# A minibinder against an Rrf2 family transcriptional regulator

The surface covered on this target, an Rrf2 family transcriptional regulator, combined a long, proline-containing loop with a helix rich in charged side chains. An 89-residue minibinder laid its second helix across both, flanked by helices 1 and 3. All structures and binding effects here were computed, and would need experiments to confirm them.

Target sequence: MKLTSYTNFALRSLQLAALKSPELIRVDDVVRVHGLARPHIVKIVHELGVAGYVVTQRGRNGGFRLGKPAKEIVIGDVVRLTEGPLDLVECFNPEKNTCPLIGICKLSRALQKATRAFMDVLDDLTLADIAANRDDLLARIAPLEEGIVAPMRNAR

Starting binder: SEERFYELMRKYEREFKKILEREVSSKAIRERLLRSWVSFNMQMWIHGGSSVIFDELAKQMAKLFKELGVSKAVLNDFLNLVKKVVEEQ

This is the structural model for those sequences.
Amino acid sequence: MKLTSYTNFALRSLQLAALKSPELIRVDDVVRVHGLARPHIVKIVHELGVAGYVVTQRGRNGGFRLGKPAKEIVIGDVVRLTEGPLDLVECFNPEKNTCPLIGICKLSRALQKATRAFMDVLDDLTLADIAANRDDLLARIAPLEEGIVAPMRNAR
Amino acid sequence: SEERFYELMRKYEREFKKILEREVSSKAIRERLLRSWVSFNMQMWIHGGSSVIFDELAKQMAKLFKELGVSKAVLNDFLNLVKKVVEEQ
């Protein structure tokens, strides 16, 4: 099972927003901390905003923040938003499946259970859970936010 | 439970078969749509009845039904029966 980069970027954007809540953060903050492609983060923040996970603010003082408490943001729901149905095998795809054995296939039933188990783990996690080690996470990102890159430029 | 899911899916599969036999003359199309029925319900069980997943899969089914020349009425019956499988678990 492999989550897409899009899902990873969505989860990392939410994680940073949780660490800084209730302050606004900018797309550039996510890019700087995680080294992620800016156009992808812009698209992701928009989709998260439409879904209510963040609220966005336009303008020079703009950015985004969590749109609901981190403890109310279930990780499995974010993954469903960004990944869709998780078509691990063709037989899980109602539109495209060509396998005639669906419904009686023991392999597809086993894979269905495995995929449910993967989602069950994520459904028991909230954004608050993955941000729970806040002090350690903030300590790790602080050099990036405080301009460690800028000291390297100044040291020239 | 998994056993409850399969019981309900097969119960409402029988109802969908009756609809297909009345409304869809092609045996090949009926068999294709019964495979879609199983896959759709397997995904709904995986995702605990998620409305986000239901809506995405419903869009895929609308596209497939249109491509196969199957009416919106049959599509609506399909989707309503899926909702029953989800709701009665």

Each variant was compared with the baseline, the best design up to that point. Replacements were always in the binder, and every residue named below with a number of 80 or higher belongs to the target.

## The target loop and binder helix 2

The first variant changed serine 36 to alanine, valine 38 to tyrosine and glutamine 60 to arginine. Ser36 had hydrogen-bonded to the backbone of Pro94, Val38 had rested against Ile102 and Gly103, and Gln60, in helix 3, had touched Glu95. The combination was predicted to be neutral, leaving the baseline in place. Arg60 formed a salt bridge with Glu95, but Ser36's bond and some backbone bonds from binder Arg32 disappeared, so gains and losses may have cancelled.

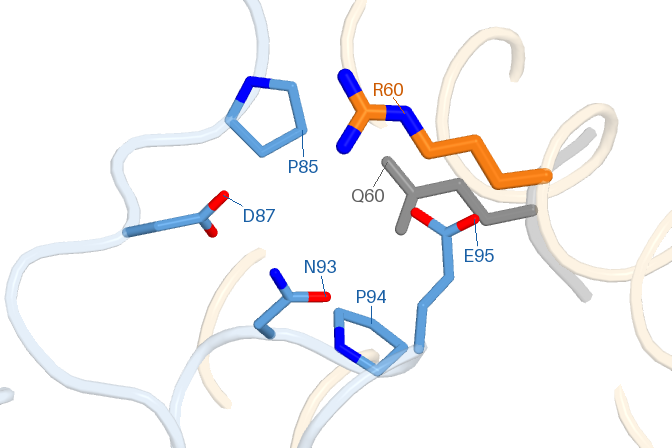
Glutamine 60 to arginine near Pro85 and Glu95, with the old side chain gray, the new one orange and target residues blue. The close-ups each come from a single predicted structure, whose polar contacts are dashed; the discussion ignores those that don't recur across predictions.

Next came serine 36 to glutamine, isoleucine 46 to asparagine and leucine 57 to isoleucine. Ser36 had bonded to Pro94, Ile46 had nestled against Phe92, Gln112 and Thr115, and Leu57 had covered Pro85 and Pro94. These were predicted to be strongly deleterious. No reliable binding arrangement emerged, so any explanation is tentative, but a polar amide would probably suit the surface of Phe92 poorly.

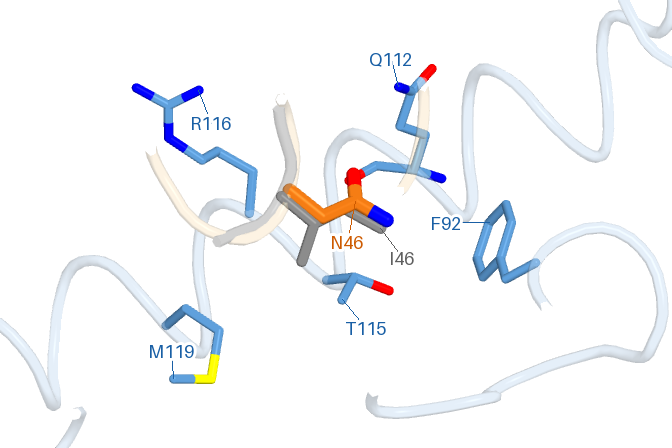
Isoleucine 46 to asparagine, with Phe92, Gln112 and Thr115.

Serine 36 to alanine and valine 38 to tyrosine, facing Pro94 and Ile102 respectively, returned alongside glutamate 2 to glutamine. Glu2, in helix 1, had formed salt bridges with Arg109 and Lys113. This set was predicted to be beneficial and became the baseline. Gln2 hydrogen-bonded to Gln112 and the backbone of Arg109, while Ala36 and Tyr38 kept their neighbors. Comparison with the first variant suggested a role for Gln2, although it was not isolated.

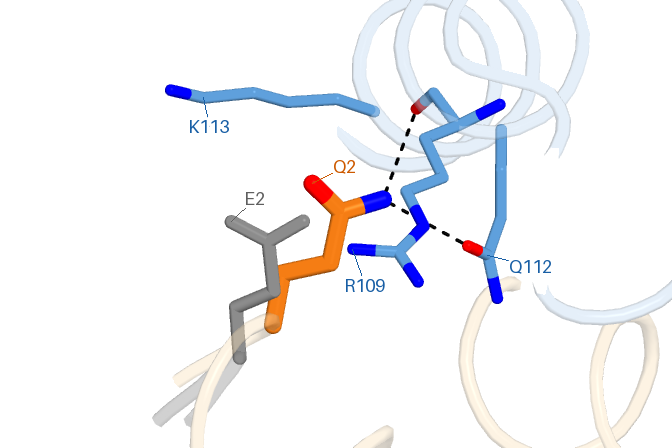
Glutamate 2 to glutamine, with Arg109, Gln112 and Lys113.

Tyrosine 6 to tryptophan was combined with arginine 35 to glutamine and serine 39 to lysine. Tyr6 had touched Arg109 and bonded to Gln112, Arg35 had engaged Asn97, Thr98 and Ile102, and Ser39 had bonded to Asn97 and the Cys91 backbone. The predicted effect was strongly deleterious. Trp6 lost the Gln112 bond, Gln35 shifted to the Cys99 backbone, and Lys39 reached the backbones of Glu90 and Lys96. A long lysine may have crowded a space suited to serine.

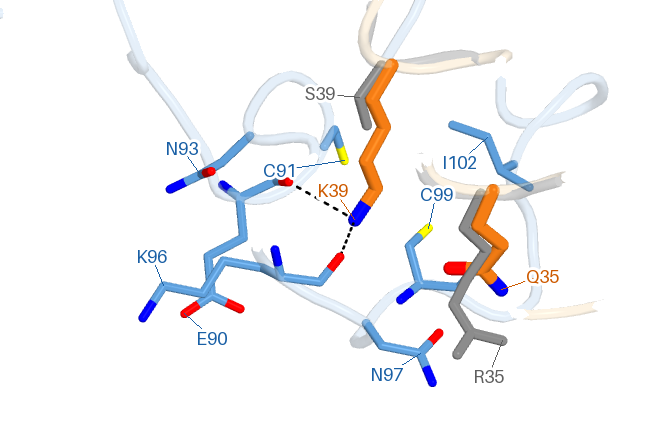
Serine 39 to lysine and arginine 35 to glutamine, with Glu90, Cys91, Lys96, Asn97 and Cys99.

## Helix 1 and the surface around Gln112

A single replacement took phenylalanine 5 to tyrosine, where the ring had only grazed Gln112. It was predicted to be neutral and was not kept. Tyr5 made no lasting target contact, so its hydroxyl apparently had little to offer.

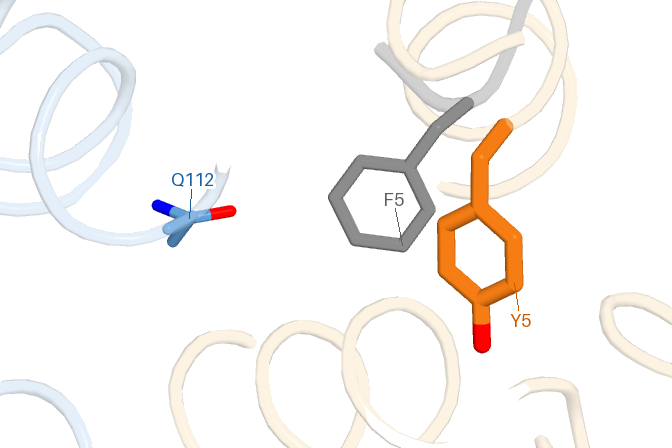
Phenylalanine 5 to tyrosine, near Gln112.

Another variant changed phenylalanine 5 to alanine at that fringe, tyrosine 38 to isoleucine beside Ile102 and Gly103, and isoleucine 46 to tyrosine against Phe92, Gln112 and Thr115. Together they were predicted to be highly deleterious. Ala5 was out of contact, Ile38 kept the same partners, and Tyr46 reached the backbones of Pro85 and Leu86. Despite those new hydrogen bonds, the ring may have been too bulky, or losing Phe5 may have weakened the binder's own packing.

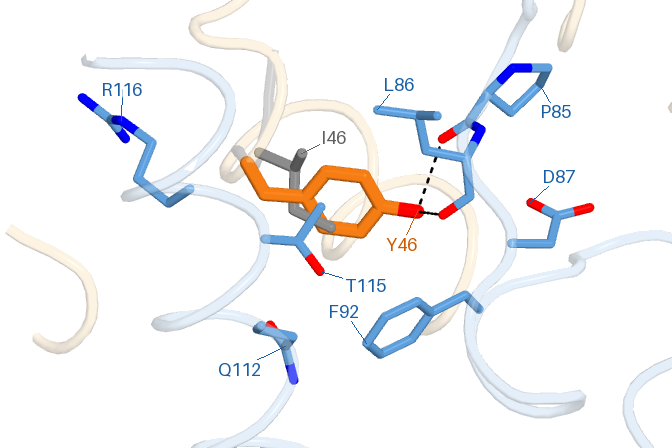
Isoleucine 46 to tyrosine, with Pro85, Leu86, Phe92 and Gln112.

Glutamine 2 to phenylalanine and tyrosine 6 to tryptophan altered residues that had touched Arg109 and bonded to Gln112. They came with phenylalanine 40 to valine, on the edge of Pro94. The variant was predicted to be deleterious. Trp6 kept its Gln112 bond and Val40 met Pro94, but Phe2 lay against the target helix without hydrogen bonds, a plausible cost on so polar a surface.

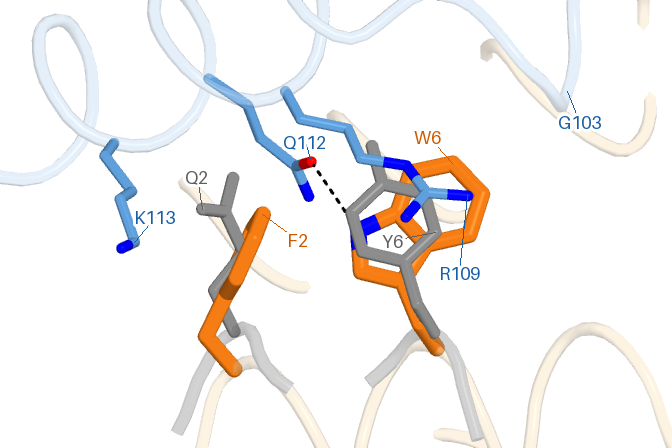
Glutamine 2 to phenylalanine and tyrosine 6 to tryptophan, with Arg109, Gln112 and Lys113.

Glutamine 2 to aspartate, at the Arg109 and Gln112 contact, was then paired with tyrosine 38 to isoleucine, by Ile102 and Gly103, and glutamine 60 to lysine, by Glu95. The prediction was neutral, and the baseline stood. Asp2 formed salt bridges with Arg109 and Lys113, Ile38 retained only Ile102, and Lys60 merely brushed Glu95. Charge pairing may have substituted for the amide's hydrogen bonds.

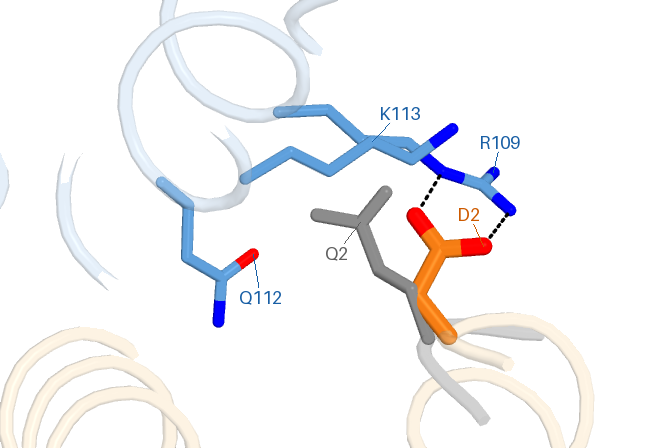
Glutamine 2 to aspartate, with Arg109, Gln112 and Lys113.

## The nonpolar faces of Ile102 and the prolines

Leucine 34 to phenylalanine and tyrosine 38 to histidine changed residues touching Ile102, while leucine 57 to phenylalanine changed one spanning Pro85 and Pro94. This trio was predicted to be deleterious. Each new ring kept its predecessor's partners, so the contacts explained little. Binder Gln43 and Ile53 did lose contact with Pro85 and Gly84 respectively, perhaps displaced by the larger Phe57.

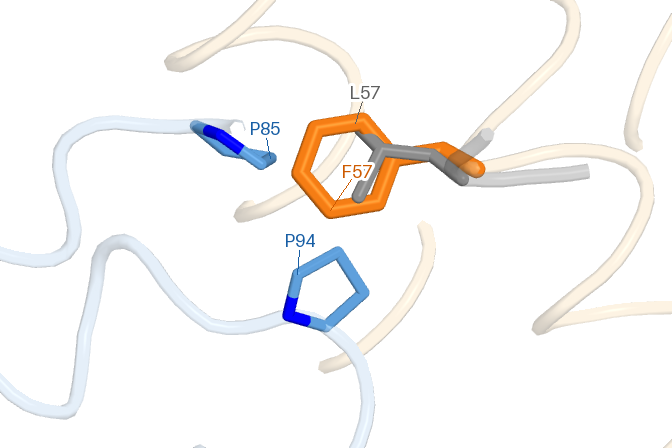
Leucine 57 to phenylalanine, with Pro85 and Pro94.

Serine 1 to glycine and lysine 17 to arginine, both without stable target contacts, accompanied tyrosine 38 to valine, beside Ile102 and Gly103. The changes were predicted to be neutral and were left behind. Gly1 and Arg17 stayed clear of the target, and Val38 still touched Ile102, suggesting that an aromatic ring was dispensable there.

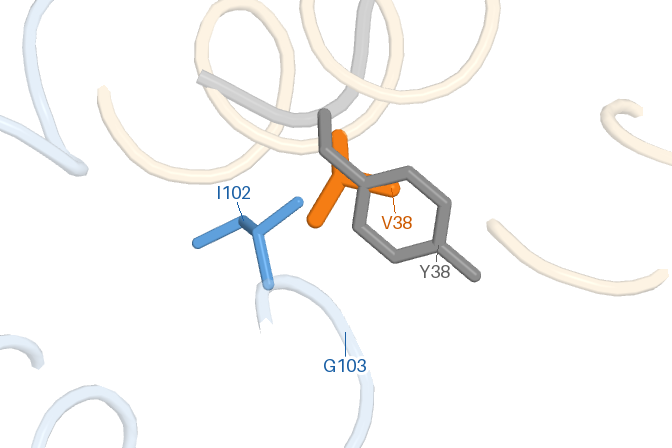
Tyrosine 38 to valine, with Ile102 and Gly103.

## The Phe92 patch and the interface rim

The next variant changed methionine 42 to isoleucine, glycine 48 to arginine and glutamate 56 to histidine. Met42 had lain against Phe92 and Gln112, Gly48 in the loop after helix 2 had lacked a stable partner, and Glu56 had touched Pro85. The result was predicted to be beneficial, and all were carried forward. Ile42 and His56 kept those partners, while Arg48 gained a salt bridge to Asp120 despite lying near the like-charged Arg116. That bridge or the less flexible isoleucine could have helped; neither was tested alone.

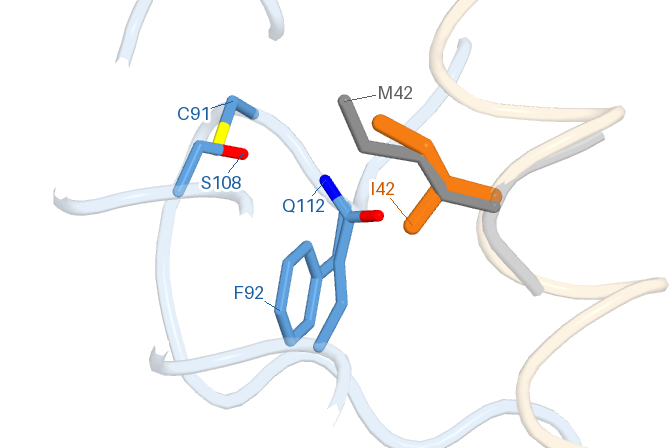
Methionine 42 to isoleucine, with Phe92 and Gln112.

Isoleucine 42 to methionine, at Phe92 and Gln112, was tried with valine 52 to glutamate and methionine 61 to lysine, whose original side chains had touched Arg80 and Pro94 respectively. A strongly deleterious effect was predicted. Met42 added contact with Ile102, but Glu52 lost Arg80 and Lys61 only skimmed Pro94 and Glu95. Placing charges at these nonpolar contacts in helix 3 probably contributed.

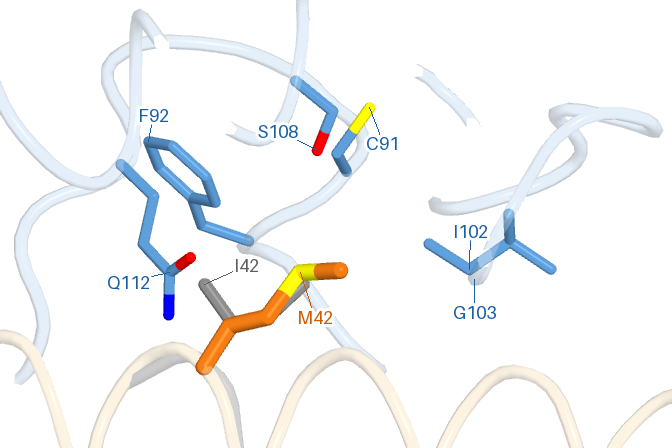
Isoleucine 42 to methionine, with Phe92, Ile102 and Gln112.

Glutamine 2 to histidine, isoleucine 42 to asparagine and glutamine 60 to leucine followed. Gln2 had bonded to Arg109 and Gln112, Ile42 had covered Phe92 and Gln112, and Gln60 had hydrogen-bonded to Glu95. They were jointly predicted to be deleterious. His2 lost the Arg109 backbone bond, Asn42 bonded to Gln112 but left Phe92, and Leu60 could not bond to Glu95. Any of these losses might have mattered.

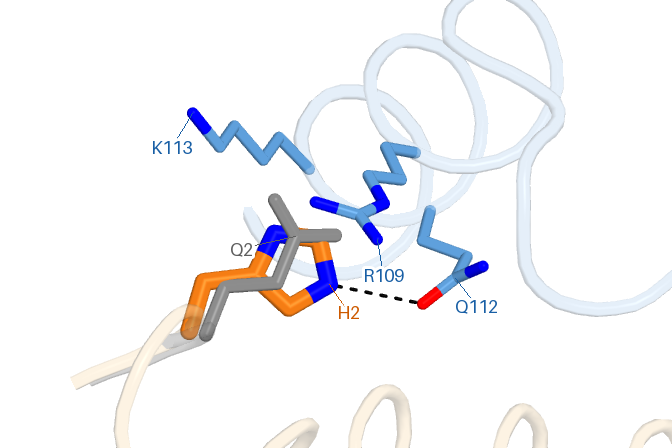
Glutamine 2 to histidine, with Arg109, Gln112 and Lys113.

Glutamine 60 to arginine was then made alone, again removing the amide bonded to Glu95. It was predicted to be beneficial and entered the baseline. Arg60 formed a salt bridge with Glu95, and binder Met61 also came against that residue. Charge pairing was the likely reason, although its value seemed to depend on context, since the first variant had contained it without a net gain.

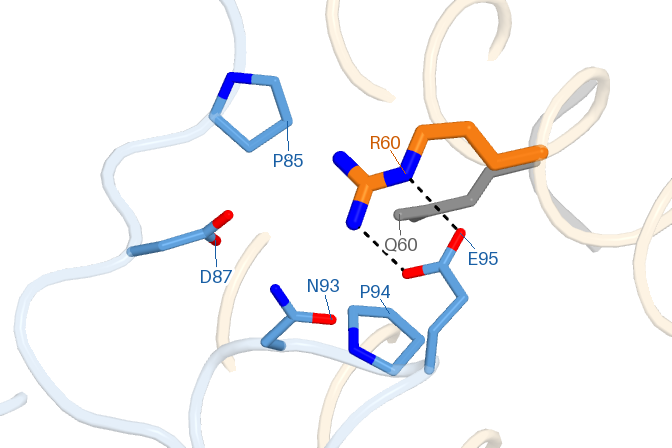
Glutamine 60 to arginine, with Pro94 and Glu95.

Glutamine 2 to glutamate and isoleucine 42 to methionine restored starting residues at the Arg109 and Phe92 contacts. With them came tryptophan 45 to tyrosine, where the indole had spanned Gln112, Lys113 and Arg116. The variant was predicted to be severely deleterious. Glu2 paired with Arg109 and Met42 kept its partners, but neither Glu2 nor Tyr45 reached Lys113. Thinner coverage of the target helix was one possible cause.

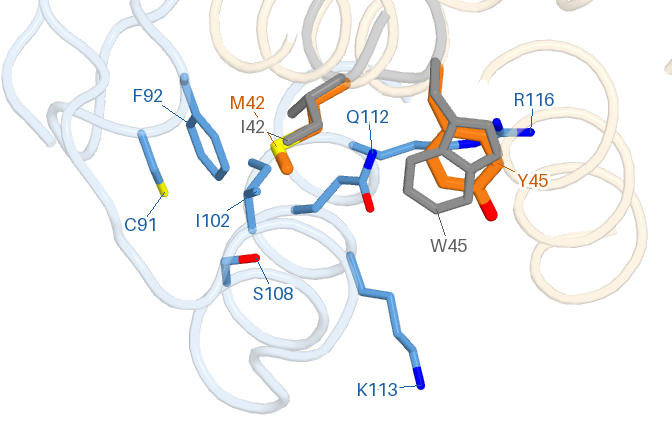
Isoleucine 42 to methionine and tryptophan 45 to tyrosine, with Phe92, Gln112, Lys113 and Arg116.

Arginine 35 to phenylalanine and serine 39 to glutamine were joined by histidine 56 to isoleucine, beside Pro85. Arg35 had bonded to Asn97 and Cys99, and Ser39 to Cys91 and Asn97. This set was predicted to be strongly deleterious. Ile56 retained Pro85, while Phe35 and Gln39 still touched the loop but made no hydrogen bonds to it, probably loosening their hold.

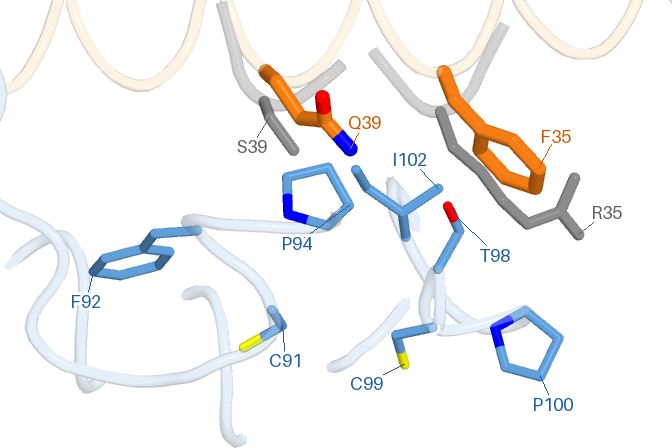
Serine 39 to glutamine and arginine 35 to phenylalanine, with Cys91, Pro94, Cys99 and Ile102.

## What this surface asked of a binder

The best design carried Gln2, Ala36, Tyr38, Ile42, Arg48, His56 and Arg60. Its modelled interface was confident, and it was predicted to be much better than the start.

Final binder: SQERFYELMRKYEREFKKILEREVSSKAIRERLLRAWYSFNIQMWIHRGSSVIFDHLAKRMAKLFKELGVSKAVLNDFLNLVKKVVEEQ

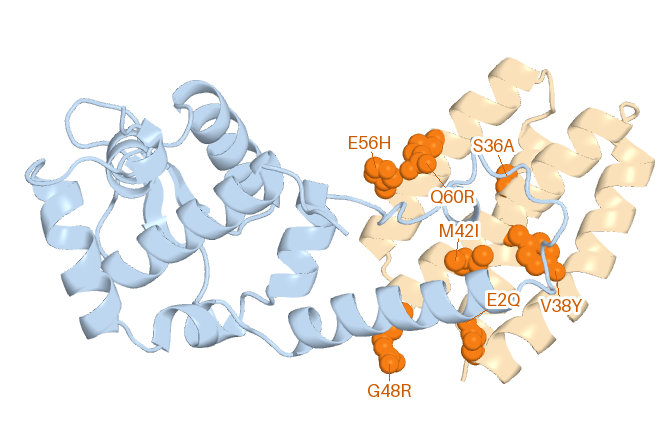
The final complex, with the target pale blue, the binder pale orange and side chains that differ from the start as orange spheres.

The predictions favored a nonpolar center: isoleucines at binder positions 42 and 46 against Phe92, Trp45 along the target helix, and Leu57 and Met61 over the loop prolines. Around it they favored hydrogen bonding, with Arg35 and a small Ser39 holding the loop and Gln2 and Tyr6 engaging Gln112. Binder Gln43 and His47, never varied, bonded to Asp87 and Arg80 respectively. At the rim, arginines at 48 and 60 paired with Asp120 and Glu95, with only Arg60 supported by a single replacement. Position 38 appeared to tolerate several hydrophobic sizes.

Although the evidence came from combined replacements, the predictions argued against asparagine at 42 or 46, bulky rings at 46 or 57, long side chains at 39, loss of Arg35 or Trp45, and charges at 52 and 61.